Scientist: The target is a SWIM-type domain-containing protein from Pseudomonadota. What is its binding site like?

Colleague: It is mostly helices and loops, mixing charged and nonpolar side chains. All structures and outcomes here are computed, so measurements could tell a different story.

Scientist: The target sequence is: MDEYQYKTTYESINPHRCVFEKAINSRVCSCSRSHRFNLADREGVACNSLPRKERCNHLLTELRKKARFALRRREVSQTLAHADEIKIQNGGMLGLQLQVDQSHTQTVKDIDSLIHRAESQFDGINGFPYSQLMQGIIAYRARSHRHRSRTRKKSKDPVD

The starting minibinder is: SRREIRRRLRRMLRRENDDNDLDDDEIEDVLDDIMDAYDFFLRQYDLSGDGDVTIRNPSADRTEITYDGEDYELEWDDDWGRYRIRRRQ

The two are predicted to dock like this:
Amino acid sequence: MDEYQYKTTYESINPHRCVFEKAINSRVCSCSRSHRFNLADREGVACNSLPRKERCNHLLTELRKKARFALRRREVSQTLAHADEIKIQNGGMLGLQLQVDQSHTQTVKDIDSLIHRAESQFDGINGFPYSQLMQGIIAYRARSHRHRSRTRKKSKDPVD
Amino acid sequence: SRREIRRRLRRMLRRENDDNDLDDDEIEDVLDDIMDAYDFFLRQYDLSGDGDVTIRNPSADRTEITYDGEDYELEWDDDWGRYRIRRRQ
Repeated sequence: MDEYQYKTTYESINPHRCVFEKAINSRVCSCSRSHRFNLADREGVACNSLPRKERCNHLLTELRKKARFALRRREVSQTLAHADEIKIQNGGMLGLQLQVDQSHTQTVKDIDSLIHRAESQFDGINGFPYSQLMQGIIAYRARSHRHRSRTRKKSKDPVD
Repeated sequence: SRREIRRRLRRMLRRENDDNDLDDDEIEDVLDDIMDAYDFFLRQYDLSGDGDVTIRNPSADRTEITYDGEDYELEWDDDWGRYRIRRRQ
């Protein structure tokens, strides 16, 4: 299956691709409108509502635009682009949760509910507290899925 | 081999990281996404994975892969938020 065939097949079975797919697949975020599926050994995330997917896309577009300046990358590095995207999606959602719920919880249980409540509090997506969301993006540290063969014990200190 | 390719990519990412302050967990997370693209690339071009592979990074925005003498490029797909490997030209 080539790249074109993959994307065409993906869109035929998932016409409303979740734009926060990386956040959901990382297990940091969840969404009450989402469903996960597999295609060609890759996880995909579906949204059950086109209007809600379009709203998420609007927010993510704003986050990406502003994060380009906040992350202060000298050049756009393709080899580090995943690290930036994970900060944008997870750090952005955790930052929004802090502003809406005053919660320091390390997960977002429902992206859809969070954005909806934030729209009410800030009078729409354009009114979101983006300076505070950028702080969340800048501060976010992705965690690799640790397996026995790739990591030492949780401690970095010498043995006693 | 797949393990050797990951090791070479890790070394490349650590050189790129000198100015970016990613920790080891963040580097491995990036590698996981790149290796997904590599696995897909092998399937897309019907490659065994046993070929001779060279990886070069002539600049921060360009990573080149040669597989059995054929040239490919590792790219970030902004629309899909993932890496892809495509034939050059």

What does D36R do in the binder's second helix?

Colleague: It ranks higher and becomes the parent sequence. Asp36 had a salt bridge to target Arg42, while Arg36 makes no steady contact. Binder Arg43, however, now pairs with target Asp41 and no longer sits beside the like-charged Arg42, which may outweigh the loss.

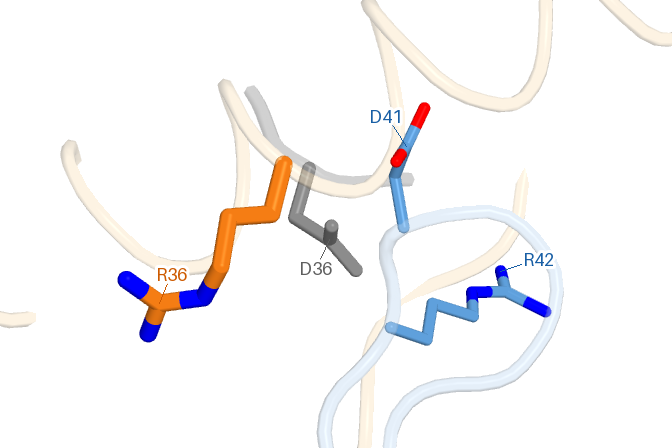
D36R with target Asp41 and Arg42, showing the old side chain in gray, the new in orange and target residues in blue. Throughout, dashed lines are the polar contacts of just the one model drawn; only those that persist from model to model count as bonds in the text.

Scientist: What about R11F/D24N/D33S/F40I?

Colleague: That mutant ranks far lower. Ser33 loses the salt bridge to target Lys22. Phe40 lay against target Asp2, Glu3, Tyr6 and Arg42, whereas Ile40 keeps only Glu3. Positions 11 and 24 make no steady contact either way, but the individual effects cannot be separated.

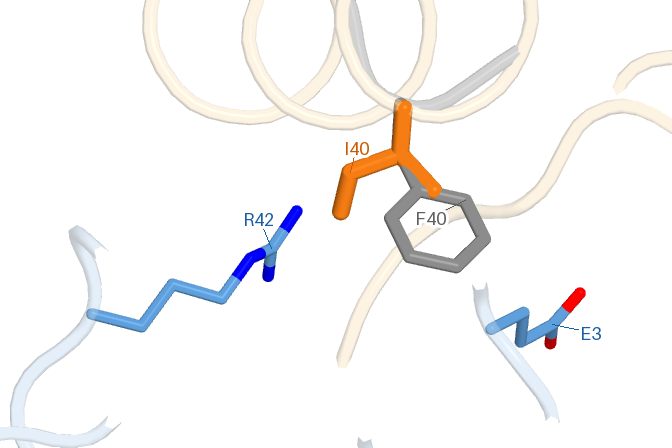
F40I with target Glu3 and Arg42, the old binder overlaid on the new pose.

Scientist: And D33L/F40L/R43H/Y83E?

Colleague: It ranks far lower, and the binder cannot be placed reliably. All four original residues touched the target, including Tyr83, which rested against target Thr79 and His82 and hydrogen-bonded to their backbone. No single mutation can be blamed.

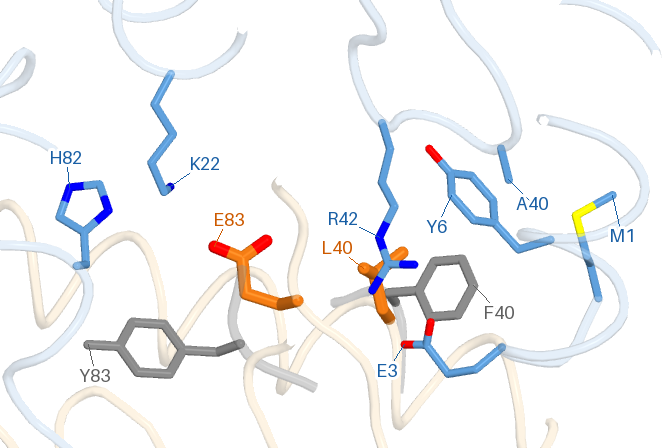
F40L and Y83E overlaid on the earlier pose, with target Tyr6, Lys22, Arg42 and His82.

Scientist: How does L22S fare, in the loop after the first helix?

Colleague: It ranks far below the parent sequence. Leu22 nestled against target Leu80 and Ala83, while serine only grazes Leu80. A small polar group probably covers this nonpolar patch poorly.

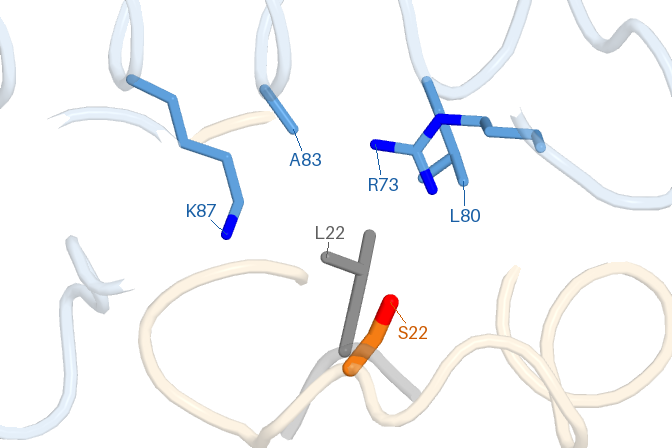
L22S with target Arg73, Leu80, Ala83 and Lys87.

Scientist: What happens with E26V in the second helix?

Colleague: The mutant ranks far lower. Glu26 formed salt bridges with target Lys87 and Arg141 and a hydrogen bond to the Ala142 backbone. Valine's side chain can make none of these, and the binder docks differently, with Val26 against target Ser131 and Met134.

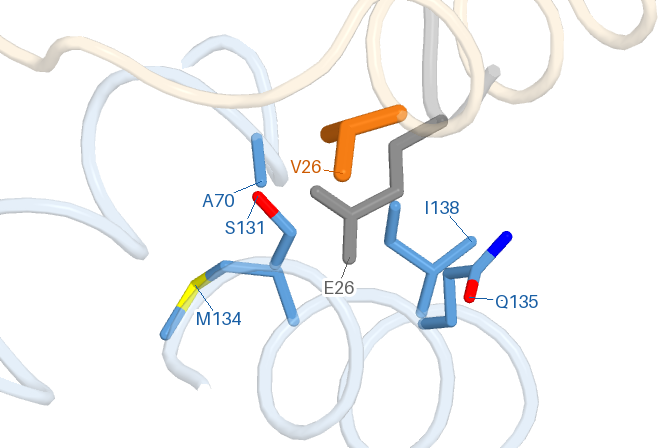
E26V with target Ser131 and Met134, the old binder overlaid on the new pose.

Scientist: And F40V alone?

Colleague: It ranks far lower. Valine keeps target Arg42 but gives up Asp2, Glu3 and Tyr6, and binder Glu26 loses its bridge to target Lys87. Valine's branched side chain is also unfavorable in helices, which may contribute.

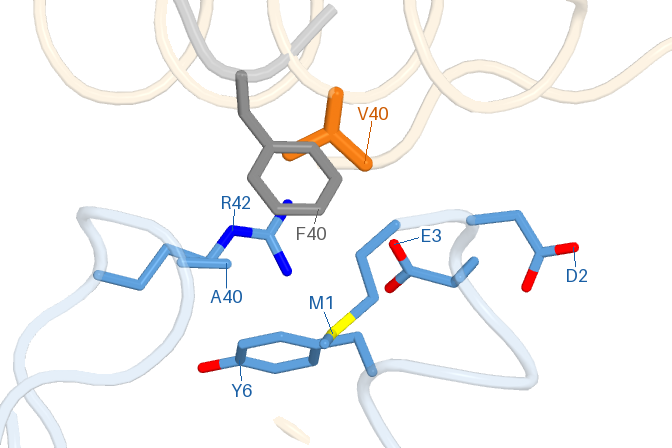
F40V with target Asp2, Glu3, Tyr6 and Arg42.

Scientist: What does W76V do in the third strand?

Colleague: The design ranks far lower. Trp76 spanned target Lys22, Gln78, Ala81, His82 and Glu85. Valine reaches only Gln78 and the binder shifts, suggesting that the broad ring helps seat it.

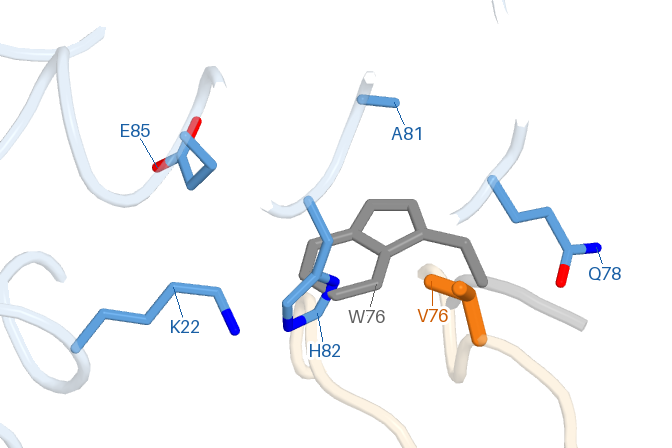
W76V with target Lys22, Gln78, Ala81, His82 and Glu85.

Scientist: How about L13K in the first helix?

Colleague: That one ranks lower. Leu13 leaned on target Thr79, which lysine hardly reaches. Binder Glu16 gains a hydrogen bond to Thr79 but leaves target Leu80, so reduced nonpolar packing may be the cost.

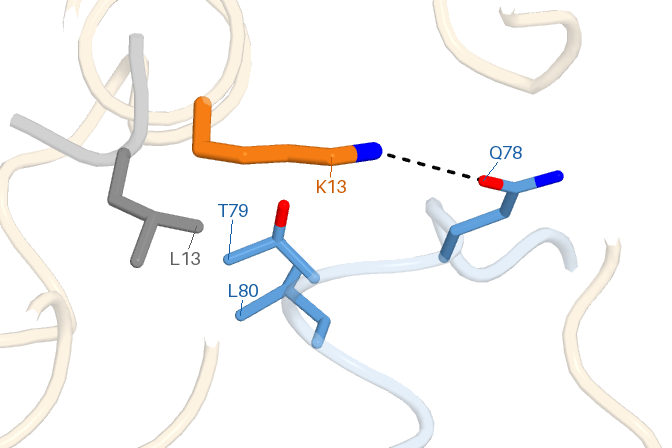
L13K with target Gln78, Thr79 and Leu80.

Scientist: And R10Q, in the same helix?

Colleague: It ranks higher and is carried forward. Neither residue contacts the target steadily, so the effect is probably indirect. Binder Asp19 gains a salt bridge to target Arg74, and binder Arg6 is no longer near target Arg146. Less positive charge here may suit those arginines.

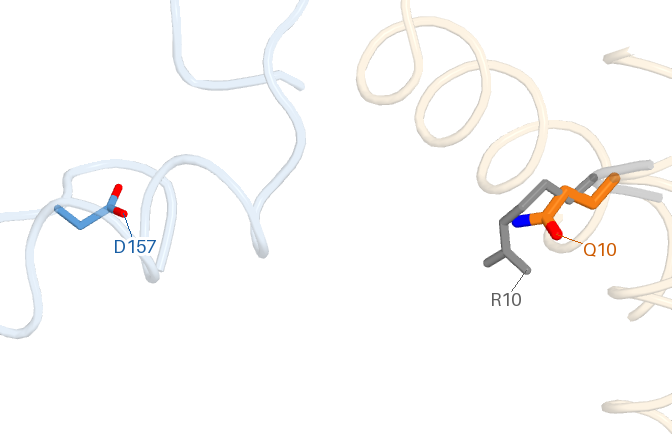
R10Q with target Asp157.

Scientist: What comes of L22V?

Colleague: It ranks far below the new parent sequence. Valine holds target Leu80 but loses Ala83, as serine did. Being nonpolar seems insufficient without leucine's reach.

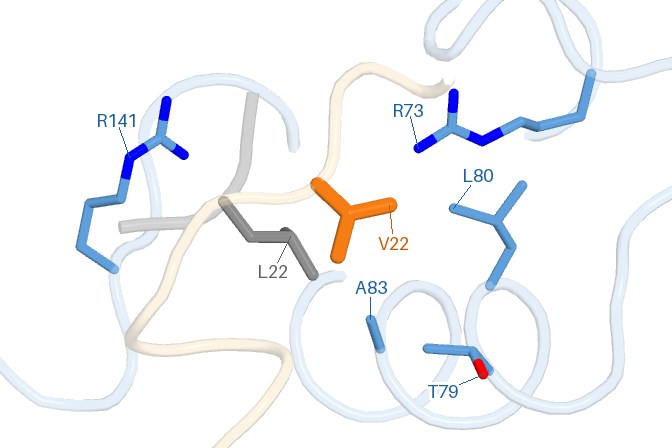
L22V with target Thr79, Leu80 and Ala83.

Scientist: How does E26D/F40Y/Q44R/A60D compare?

Colleague: This mutant ranks lower. The shorter Asp26 bridges to target Arg141 but no longer to Lys87. Tyr40 keeps target Arg42 but trades its other packing for a hydrogen bond to the Met1 backbone. Arg44 retains target Asp2, while Asp60 loses a backbone hydrogen bond to target Ser77. Any of these changes could matter.

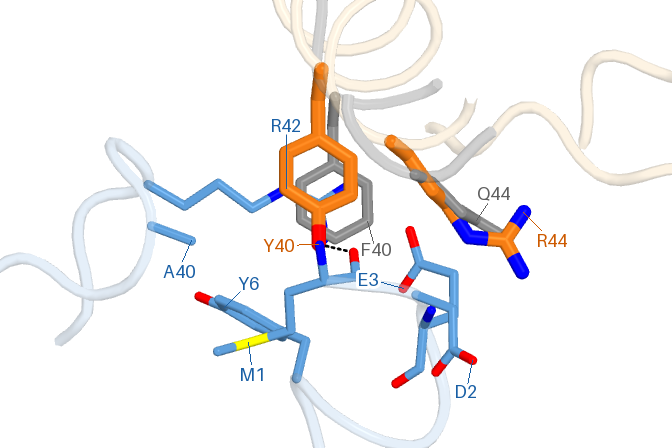
F40Y and Q44R with target Met1, Asp2, Glu3, Tyr6 and Arg42.

Scientist: And N20Q/Q44H/T63H/R82D?

Colleague: It ranks far lower, with no dependable docking arrangement. Binder Asn20 and Thr63 had hydrogen-bonded to target Arg73 and Thr79, Gln44 touched target Asp2, and Arg82 paired with target Glu21. Aspartate could repel Glu21, but that mutation is not isolated.

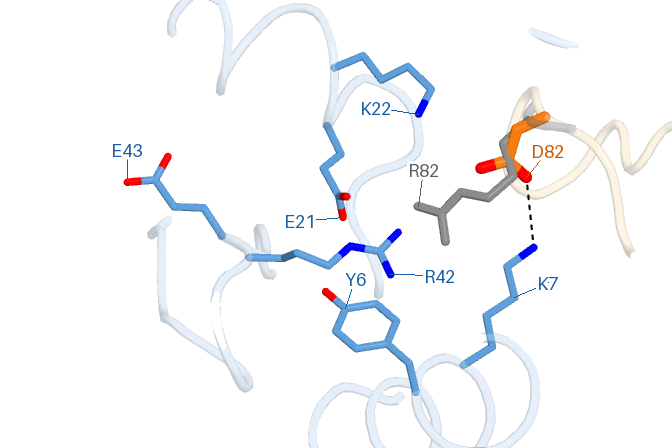
R82D with target Tyr6, Glu21, Lys22 and Arg42.

Scientist: What about E16I/E26L/D29L/N57Q?

Colleague: It ranks higher, and all four mutations enter the parent sequence. Leu26 exchanges glutamate's salt bridges for packing against target Ala83, Ile86, Lys87 and Ala142. Leu29 swaps a hydrogen bond to target His82 for contact with Ile86. Ile16 stays on target Thr79 and Leu80 without the bond to Ser77, and Gln57 now brushes Thr79.

Nonpolar coverage plausibly repays the lost polar bonds. Leucine is longer and more helix-friendly than valine, which may explain the contrast with E26V, though no mutation here earns the credit alone.

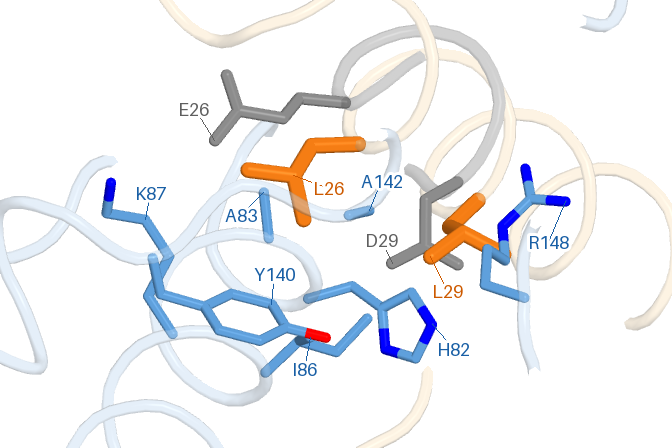
E26L and D29L with target His82, Ala83, Ile86, Lys87 and Ala142.

Scientist: What does the loop mutation D79E do?

Colleague: It ranks about the same, so Asp79 stays. Both residues hydrogen-bond to target Arg17 through their own backbone, which probably makes side-chain length unimportant. Glu79 approaches the like-charged target Glu11 without evident cost.

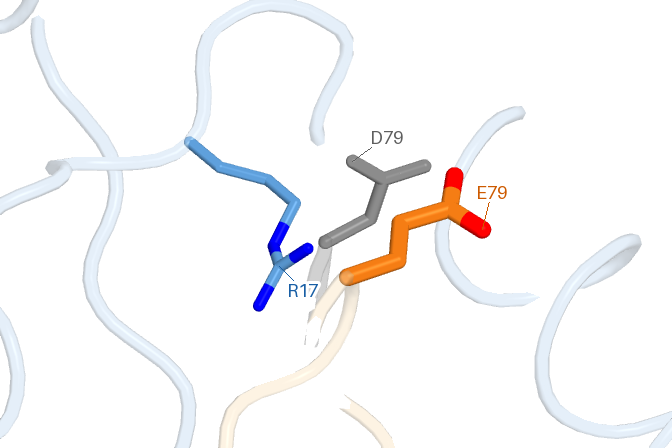
D79E with target Arg17.

Scientist: And N20E/E28K/Q44S/E75H?

Colleague: The combination ranks lower. Gln44 lay against target Asp2 and bonded to the Glu3 backbone, whereas serine scarcely reaches either. Glu20 keeps target Leu80, and positions 28 and 75 have no steady contact before or after. The shortening at 44 is one possible cause.

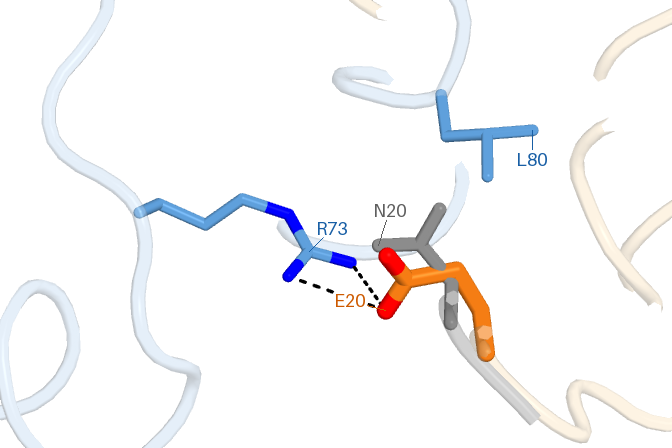
N20E with target Arg73 and Leu80.

Scientist: How does F40E fare?

Colleague: It ranks about level with the parent sequence and is not kept. The ring's packing disappears, and Glu40 sits near the like-charged target Glu3. Elsewhere, binder Asp21 gains a salt bridge to target Arg141, and binder Asp33 a hydrogen bond to target His82, perhaps compensating. Losing the ring therefore cannot by itself explain F40V, and the contacts leave the difference unresolved.

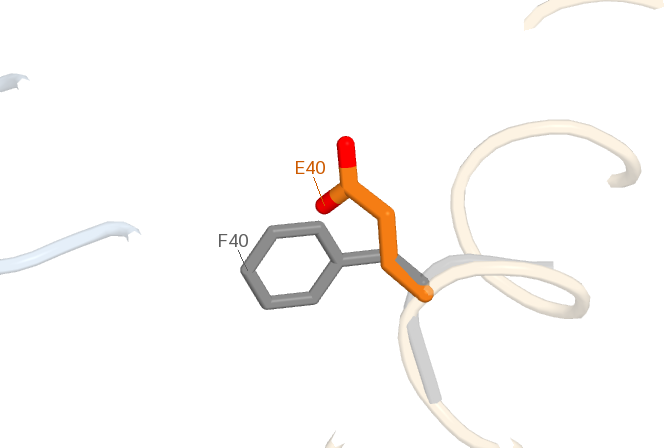
F40E with the old binder overlaid on the new pose and no target residue close enough to draw.

Scientist: And W80E, in the loop before the fourth strand?

Colleague: It ranks far lower, leaving the binder's placement uncertain. Trp80 lay across target Tyr6, Lys7, Tyr10, Glu11 and Arg17. A smaller, charged side chain presumably cannot replace that broad aromatic surface.

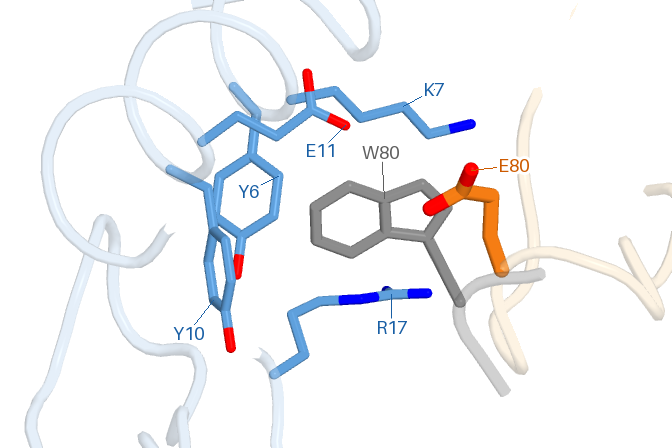
W80E overlaid on the earlier pose, with target Tyr6, Lys7, Tyr10, Glu11 and Arg17.

Scientist: Which design is best overall?

Colleague: The one carrying R10Q/E16I/E26L/D29L/D36R/N57Q. It ranks far higher than the start, and its interface is confidently predicted. Its sequence is: SRREIRRRLQRMLRRINDDNDLDDDLIELVLDDIMRAYDFFLRQYDLSGDGDVTIRQPSADRTEITYDGEDYELEWDDDWGRYRIRRRQ

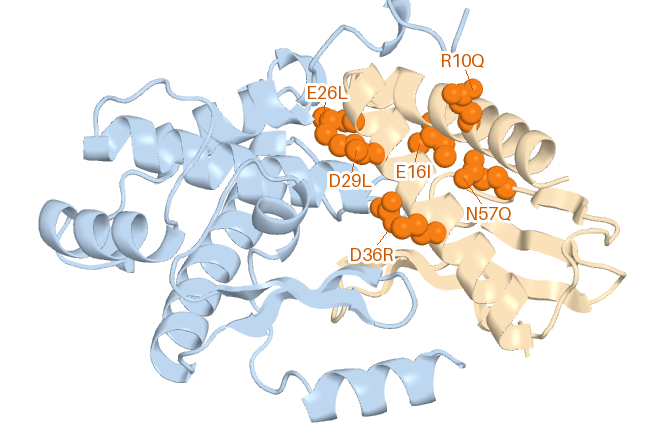
The final complex, with the target pale blue, the binder pale orange and side chains that differ from the start as orange spheres.

Scientist: So what does this target want from a binder?

Colleague: The predictions favor large aromatics at binder positions 76 and 80: Trp76 against target Lys22, Ala81 and His82, and Trp80 against target Tyr6 and Tyr10. They also favor leucine at 22 beside target Leu80, and leucine over lysine at 13. Single mutations support each of these, as well as Gln10 and Arg36, which seem to act indirectly.

On grouped evidence only, they favor nonpolar Ile16, Leu26 and Leu29 along the target's Thr79 to Lys87 stretch, and keeping binder Gln44, Arg82 and Tyr83. Position 40 accepts phenylalanine or glutamate. The changes to avoid are valine at 22, 26, 40 or 76, serine at 22 and glutamate at 80.